# Minibinder mutations against a Bacillus polymer-forming cytoskeletal protein

The target is a polymer-forming cytoskeletal protein from Bacillus.

Target sequence: MRFLNLFSRGKTSTFVSGNGKVNINGVTYEGNSITITNNEVLIDGKAVESSVSGVVKVKIEGSPVKVYSDASVEVRGDVLGDVDSGGSVNCGNVKGNVDAGGSVRCGTVGGSVDAGGSVSMRR

Starting binder sequence: DSRRYRLDILFPASADMEERKREVEEIVKENGVKATVSARRGFEGRLKVKIKNLPGPSKIIEAIMKQPFFDEKSGEVSMRLTESQ

Folding the sequences together gives this model.
């Protein structure tokens, strides 16, 4: 699959809110808010990584409140709000909406699901 | 070729939804492409215009890159392409 991510300078490319652990490029970060902005990783607003590129998948342990990423998203728990991914989404139940550029595999969704690929909801 | 694509165009929050949606719809129509265009605001109020069920994306991508709203240097507008299968 070809992913075309043109011209994202100075933009937030990933935002995860809620307690938990977020794996980005094999590195696990922990905090209440994890952000990739201007190619930096910020934990609770504090820069902890100065140059991050090639993020294709974000893996989340726990139950985040809000998930946004240009990359594919995997959440081991439920999402208590919305999920918005440029790629595929794999997660538990979602209280809000799911918007994915690719396929979606999840539990129940309280809002709507908009996928560019297939949708598989558990059970 | 039965492959289908979803192309998302991501505009800054300042973008006018109706104007940008209309411009993208016109591009799709002018290129003779049967695809569905929708728009919504999402993260940080950013405007996402989505082209779904797109059979071949290259003509549409090229046309979008030629628009006045698309400025490579600023990076304010970006695109995401995903194969539907």
């Amino acid at each position: 699959m070809r992913f075309l991510n043109l011209f994202s300078r100075g933009k937030t490319s990933t935002f995860v809110s809620g307690n938990g652990k977020v794996n980005i490029n094999g590195v696990t970060y922990e905090g209440n808010s994890i952000t990739i902005t201007n190619n930096e990783v910020l934990i609770d607003g504090k820069a902890v990584e100065s140059s991050v590129s090639g993020v294709v998948k974000v893996k989340i342990e726990g139950s985040p409140v809000k998930v946004y990423s240009d990359a594919s998203v995997e959440v081991r728990g439920d999402v208590l709000g919305d999920v918005d991914s440029g790629g595929s989404v794999n997660c538990g139940n979602v209280k809000g909406n799911v918007d994915a550029g690719g396929s979606v595999r999840c539990g129940t969704v309280g809002g709507s699901v908009d996928a560019g690929g297939s949708v598989s909801m558990r059970r | 070729d039965s492959r289908r694509y979803r192309l998302d165009i991501l505009f800054p929050a300042s973008a006018d939804m109706e104007e940008r949606k209309r411009e993208v719809e016109e591009i799709v129509k002018e290129n003779g492409v049967k695809a569905t265009v929708s728009a919504r605001r999402g993260f940080e109020g950013r405007l996402k215009v989505k082209i779904k069920n797109l059979p071949g994306p290259s003509k549409i991508i090229e046309a979008i890159m030629k628009q006045p709203f698309f400025d490579e240097k600023s990076g304010e507008v970006s695109m995401r392409l995903t194969e539907s299968q």

All structures and binding outcomes here are computed, not measured.

## Strand 4 and nearby loops

Trial 1 mutates binder leucine 10 to phenylalanine, glycine 56 to tyrosine and leucine 81 to methionine. Leu10 grazes target Lys11, Tyr68 and Asp70, Leu81 grazes target residues 2–4, and Gly56 has no stable partner. Should these mutations be adopted, the target is predicted to be held more tightly, so the variant becomes the parent sequence. Met81 packs against target Leu4 and hydrogen-bonds with it backbone to backbone, suggesting better strand pairing, although its contribution is not isolated.

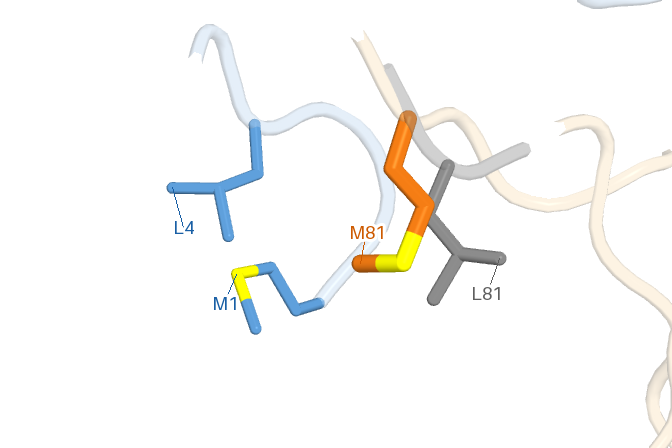
Leucine 81 to methionine, with the old side chain gray, the new one orange, and target Met1 and Leu4 blue. These views use one predicted model apiece and draw its polar contacts as dashes; the discussion ignores those that don't recur across predictions.

Trial 2 changes serine 58 to lysine and valine 77 to asparagine. Only Val77 reaches the target, brushing its Phe7. Predicted affinity rises, and both mutations are carried forward. Neither new residue makes lasting contact, leaving the gain unexplained.

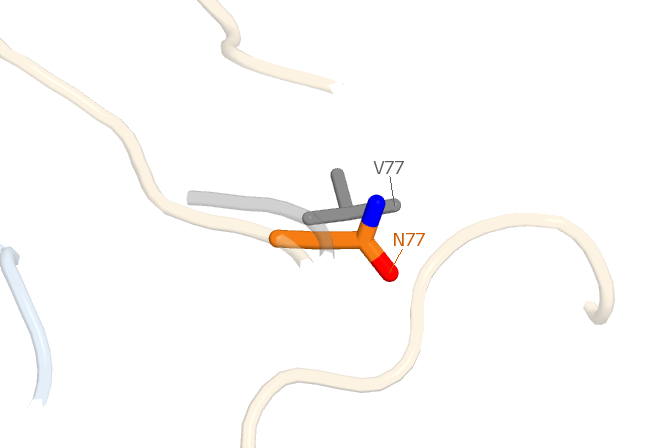
Valine 77 to asparagine, with no target residue near enough to draw.

## The sheet facing the target's aspartates

Trial 3 changes arginine 6 to glutamine and threonine 82 to arginine. Arg6 forms a salt bridge with target Asp99; Thr82 hydrogen-bonds to the backbone of target Gly86. Against the target, this variant is predicted to perform far worse than the parent sequence. No reliable binding arrangement emerges, perhaps through lost charge pairing or crowding against the target's glycines.

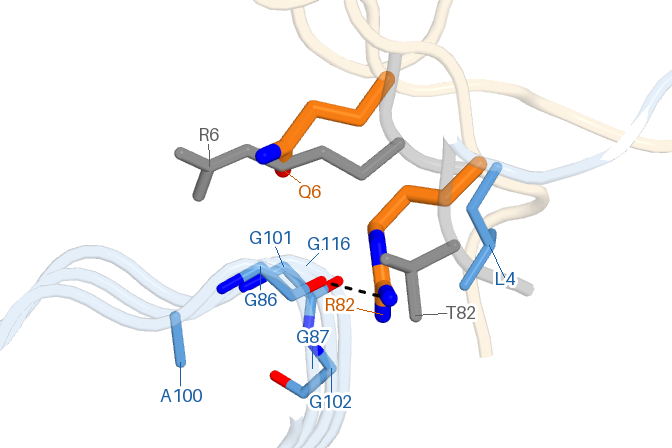
Threonine 82 to arginine and arginine 6 to glutamine, with target Gly86, Ala100, Gly101 and Gly116.

Trial 4 mutates arginine 40 to lysine, at a position bridging target Asp84 and Asp99. The variant is expected to bind on par with the parent sequence, which is retained. Lys40 keeps only the bridge to target Asp99, so a positive charge may suffice here.

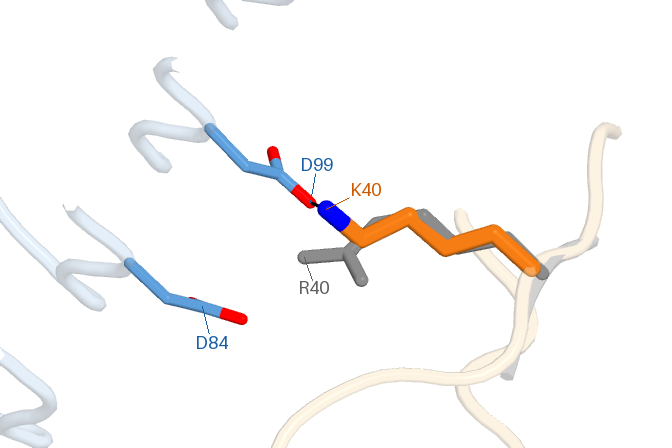
Arginine 40 to lysine, beside target Asp84 and Asp99.

Trial 5 changes arginine 6 to serine, arginine 40 to glutamine and arginine 80 to asparagine. Between them, these arginines pair with target Asp70, Asp84 and Asp99. Should the mutations be adopted, the modelled hold on the target will be far weaker. The binder cannot be placed confidently, plausibly because three complementary charges disappear.

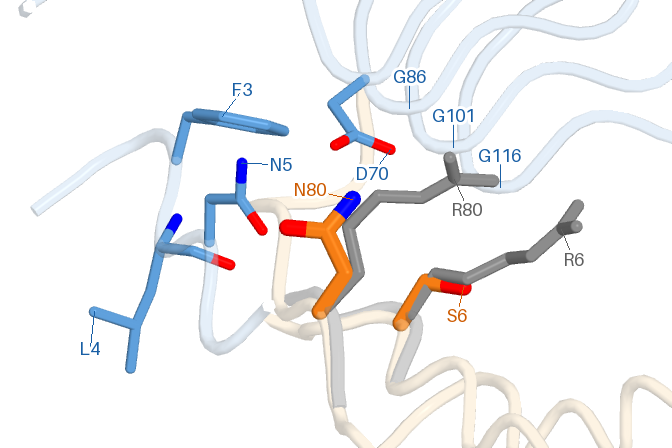
Arginine 80 to asparagine and arginine 6 to serine, overlaid on the parent pose near target Phe3, Asp70, Gly101 and Gly116.

Trial 6 changes arginine 6 to histidine, serine 38 to histidine and lysine 50 to alanine. Arg6 and Lys50 pair with target Asp99; Lys50 also bridges target Asp114, which Ser38 grazes. Predicted affinity drops sharply. Placement is again uncertain, possibly because neither alanine nor mostly neutral histidine replaces the lost charges.

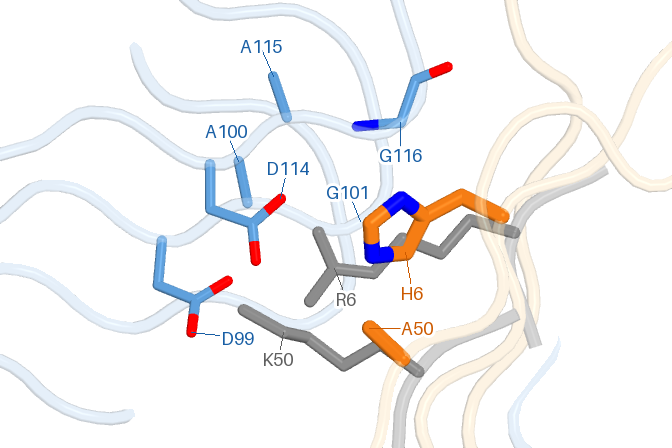
Arginine 6 to histidine and lysine 50 to alanine, near target Asp99 and Asp114.

Trial 7 mutates serine 78 to phenylalanine, where serine lightly touches target Leu6 and Phe7. Against the target, the variant is predicted to match the parent sequence, and it is not kept. Phe78 rests against target Phe7 and Lys11, so the ring apparently fits without net benefit.

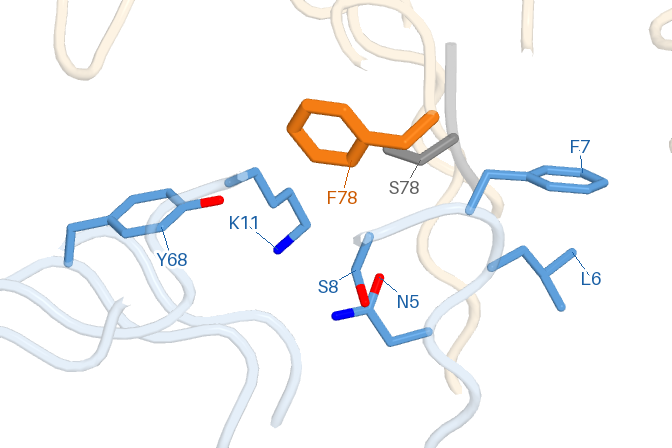
Serine 78 to phenylalanine, near target Leu6, Phe7 and Lys11.

Trial 8 changes serine 38 to arginine and phenylalanine 43 to leucine. Ser38 skims target Asp114, while Phe43 lies against target Thr12, Phe15 and Tyr68. The variant is expected to bind much more weakly than the parent sequence. Both positions keep their partners, but binder Arg80 loses its hydrogen bond to target Tyr68. Leucine may fit this aromatic patch less well, though the contacts do not settle the cause.

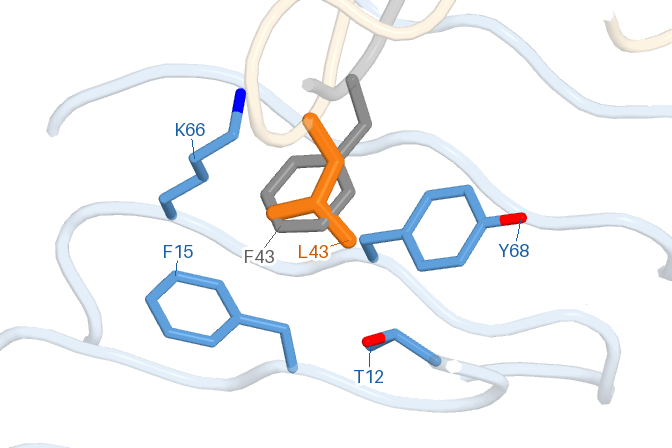
Phenylalanine 43 to leucine, with target Thr12, Phe15 and Tyr68.

Trial 9 changes arginine 40 to glutamate, lysine 52 to glutamate and glutamate 83 to lysine. The first two bridge target aspartates; Glu83 pairs with the backbone of target Arg2. Should these reversals be adopted, the target is predicted to be held far more weakly. No dependable pose forms, consistent with repulsion between like charges.

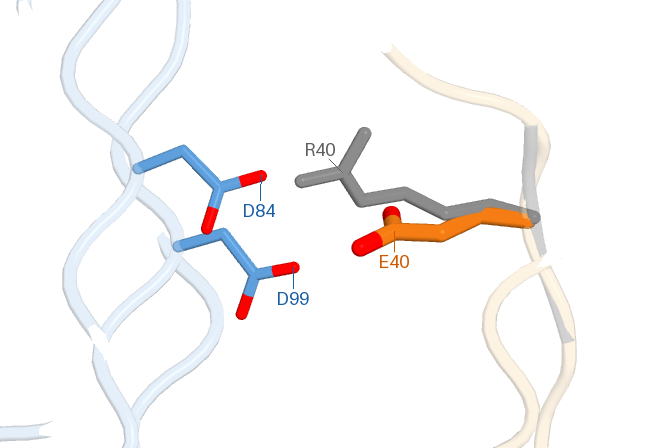
Arginine 40 to glutamate, overlaid on the parent pose beside target Asp84 and Asp99.

Trial 10 changes lysine 50 to arginine and lysine 58 to glutamate. Lys50 bridges target Asp99 and Asp114, whereas Lys58 lacks a regular partner. Computed affinity falls steeply. The complex is uncertain; arginine's broader tip may not suit the site, but Glu58 could also contribute.

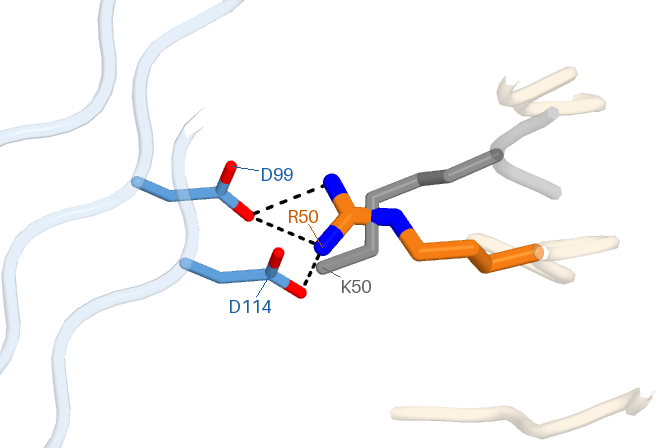
Lysine 50 to arginine, with target Asp99 and Asp114.

## The target's N-terminal segment and neighbouring surfaces

Trial 11 changes phenylalanine 10 to isoleucine, methionine 81 to phenylalanine and glutamine 85 to leucine. Met81 pairs with target Leu4; the others make only glancing contacts. Against the target, the variant performs worse than the parent sequence in prediction. Phe81 merely brushes target Phe3 and Leu4 and lacks the backbone hydrogen bond, suggesting that a rigid ring disturbs the pairing.

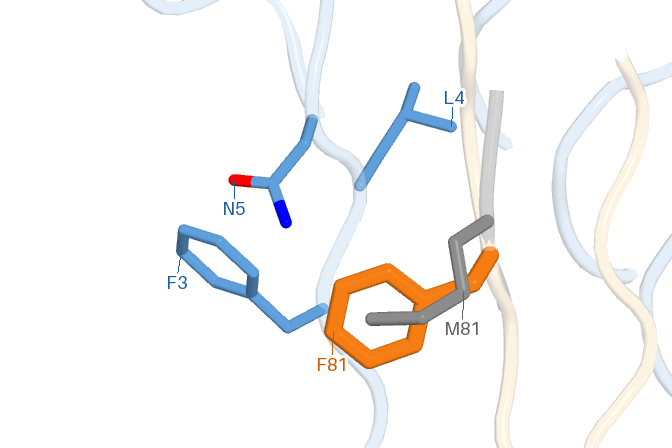
Methionine 81 to phenylalanine, near target Phe3, Leu4 and Asn5.

Trial 12 mutates glutamate 72 to lysine, at a loop position without persistent target contact. The variant is expected to bind more strongly than the parent sequence, and replaces it. Lys72 lies against target Phe7, whose ring may favor lysine's long hydrocarbon stem and positive charge.

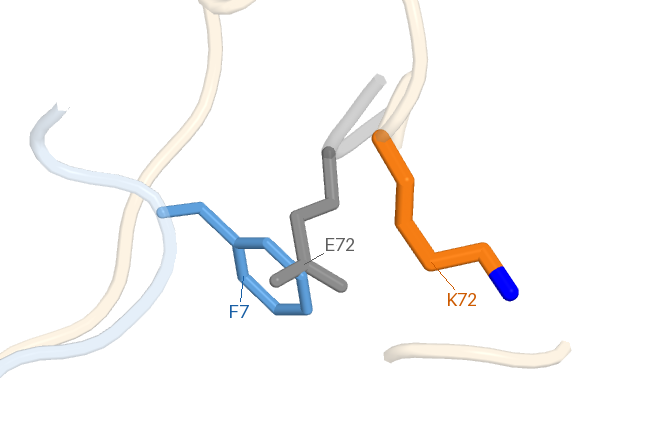
Glutamate 72 to lysine, beside target Phe7.

Trial 13 changes serine 38 to tyrosine and arginine 46 to aspartate. Ser38 grazes target Asp114, and Arg46 sits near the likewise positive target Lys11. Should both be adopted, the predicted grip on the target will be much weaker. Neither replacement finds a steady partner, and binder Met79 shifts its packing from target Leu6 to Phe7. These changes do not clearly explain so large a loss.

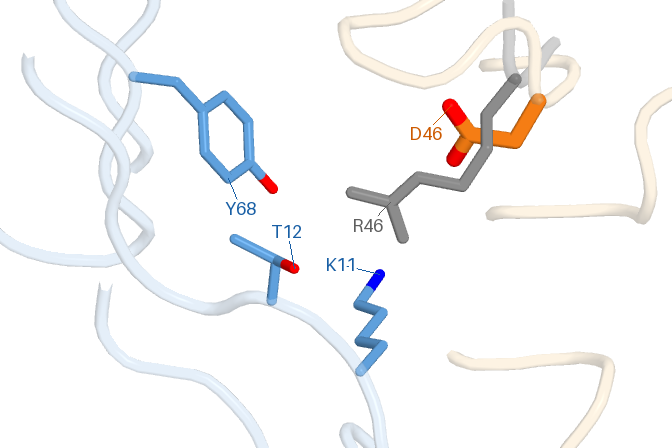
Arginine 46 to aspartate, with target Lys11, Thr12 and Tyr68.

Trial 14 returns asparagine 77 to valine and methionine 81 to leucine. Asn77 skims target Phe7 and Lys11, while Met81 now contacts target Met1 and Leu4. Predicted affinity goes down. Leu81 keeps the backbone hydrogen bond but loses the packing, which may require methionine's reach.

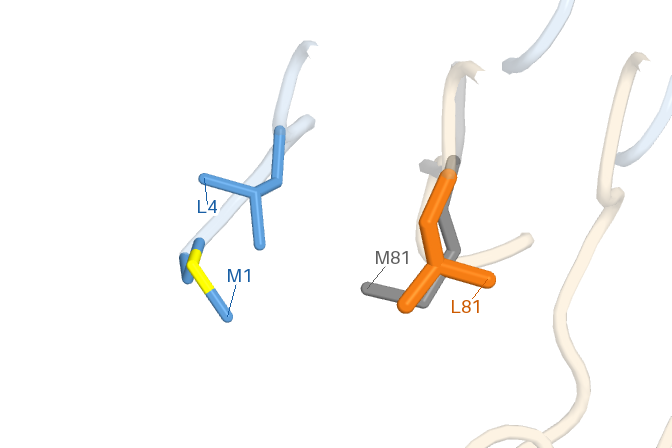
Methionine 81 to leucine, with target Met1 and Leu4.

Trial 15 changes phenylalanine 43 to serine, lysine 50 to arginine and lysine 52 to aspartate. Phe43 covers the target's aromatic patch, and both lysines bridge target Asp114. Against the target, modelled performance is far below that of the parent sequence. No convincing pose results, perhaps reflecting lost ring packing and an acid facing acids.

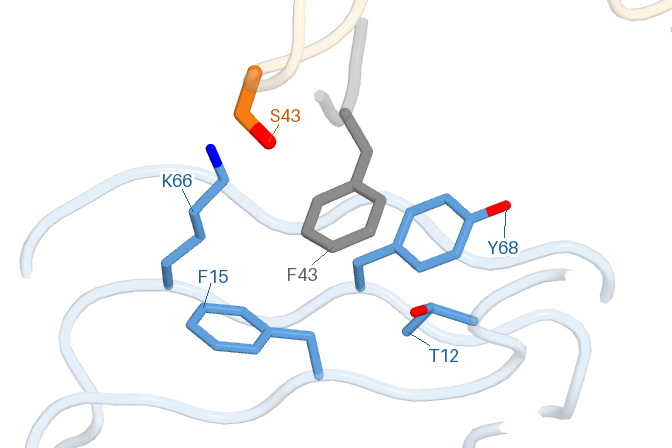
Phenylalanine 43 to serine, overlaid on the parent pose near target Thr12, Phe15 and Tyr68.

Trial 16 changes glutamate 18 to lysine, phenylalanine 70 to tyrosine and methionine 81 to leucine. Glu18 has no stable partner, Phe70 touches target Phe7, and Met81 engages target Met1 and Leu4. The variant is expected to bind far more weakly than the parent sequence. None of the new residues maintains contact, suggesting a loosened hold on the target's N-terminal segment.

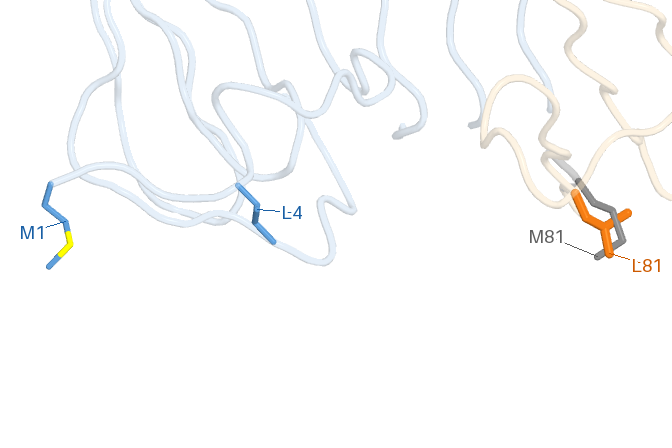
Methionine 81 to leucine, near target Met1 and Leu4.

Trial 17 changes lysine 50 to arginine and serine 78 to tyrosine. Lys50 bridges target Asp99 and Asp114; Ser78 now contacts target Phe7 and hydrogen-bonds to target Lys11. Should these be adopted, the target is predicted to be held far less tightly. Placement becomes unreliable. Since position 78 tolerates phenylalanine in an earlier parent, Arg50 is the likelier cause, though it is never tested alone.

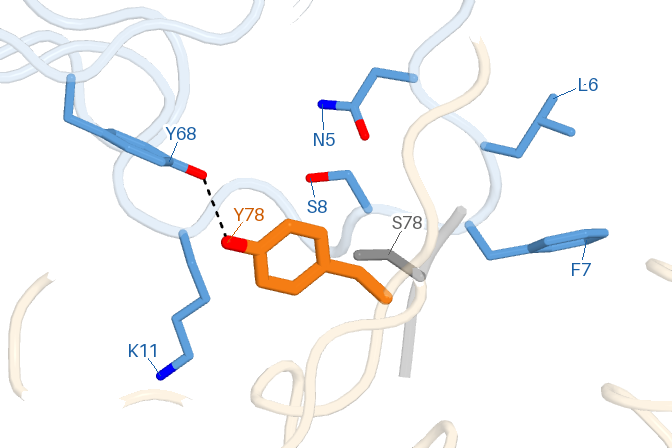
Serine 78 to tyrosine, near target Leu6, Phe7 and Lys11.

Trial 18 mutates methionine 81 to isoleucine, at the contact with target Met1 and Leu4. Computed affinity declines. Ile81 retains the backbone hydrogen bond without the packing, and binder Glu83 stops packing against target Arg2. This single mutation suggests that a long, unbranched side chain fits better.

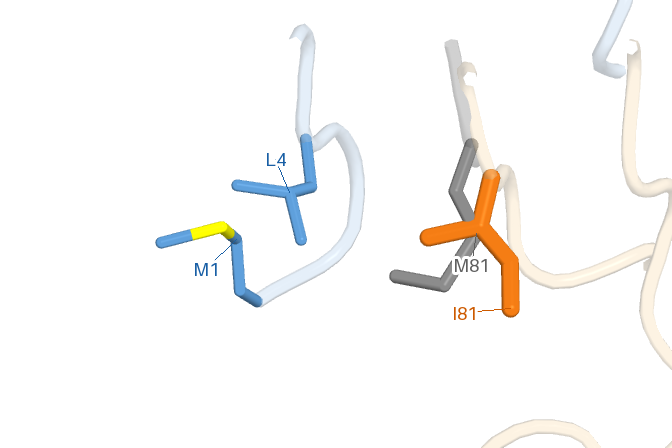
Methionine 81 to isoleucine, with target Met1 and Leu4.

## The whole interface

The best design comes from trial 12 and is predicted to bind far better than the start. It carries Phe10, Tyr56, Lys58, Lys72, Asn77 and Met81.

Final binder sequence: DSRRYRLDIFFPASADMEERKREVEEIVKENGVKATVSARRGFEGRLKVKIKNLPYPKKIIEAIMKQPFFDKKSGENSMRMTESQ

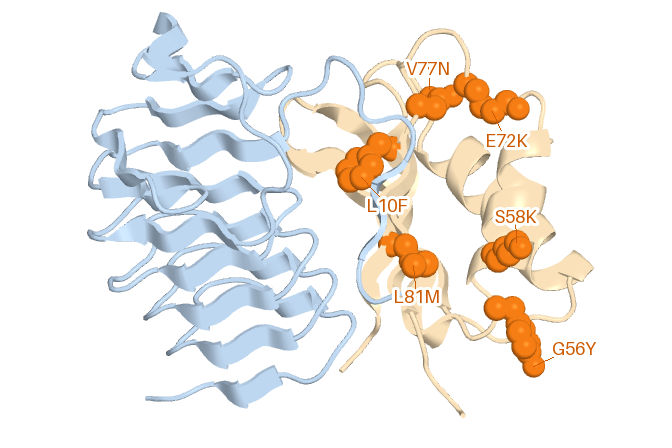
The final complex, with the target pale blue, the binder pale orange and side chains differing from the start as orange spheres.

The predictions favor a positive sheet, with binder Arg6, Arg40, Lys48, Lys50, Lys52 and Arg80 facing target Asp70, Asp84, Asp99 and Asp114. Lysine also serves at position 40. They favor keeping aromatic Phe43 against target Phe15 and Tyr68, and binder Met65, Phe70 and Lys72 around target Phe7. Binder Met79, Met81 and Glu83 pair with the target's N-terminal backbone, with flexible methionine preferred at 81.

The predictions argue against branched or aromatic residues at 81, neutralizing or reversing the sheet's positive charges, arginine at 50 and bulky residues at 38. Except for isoleucine at 81, these cautions rest on combined mutations, so individual effects remain inferred.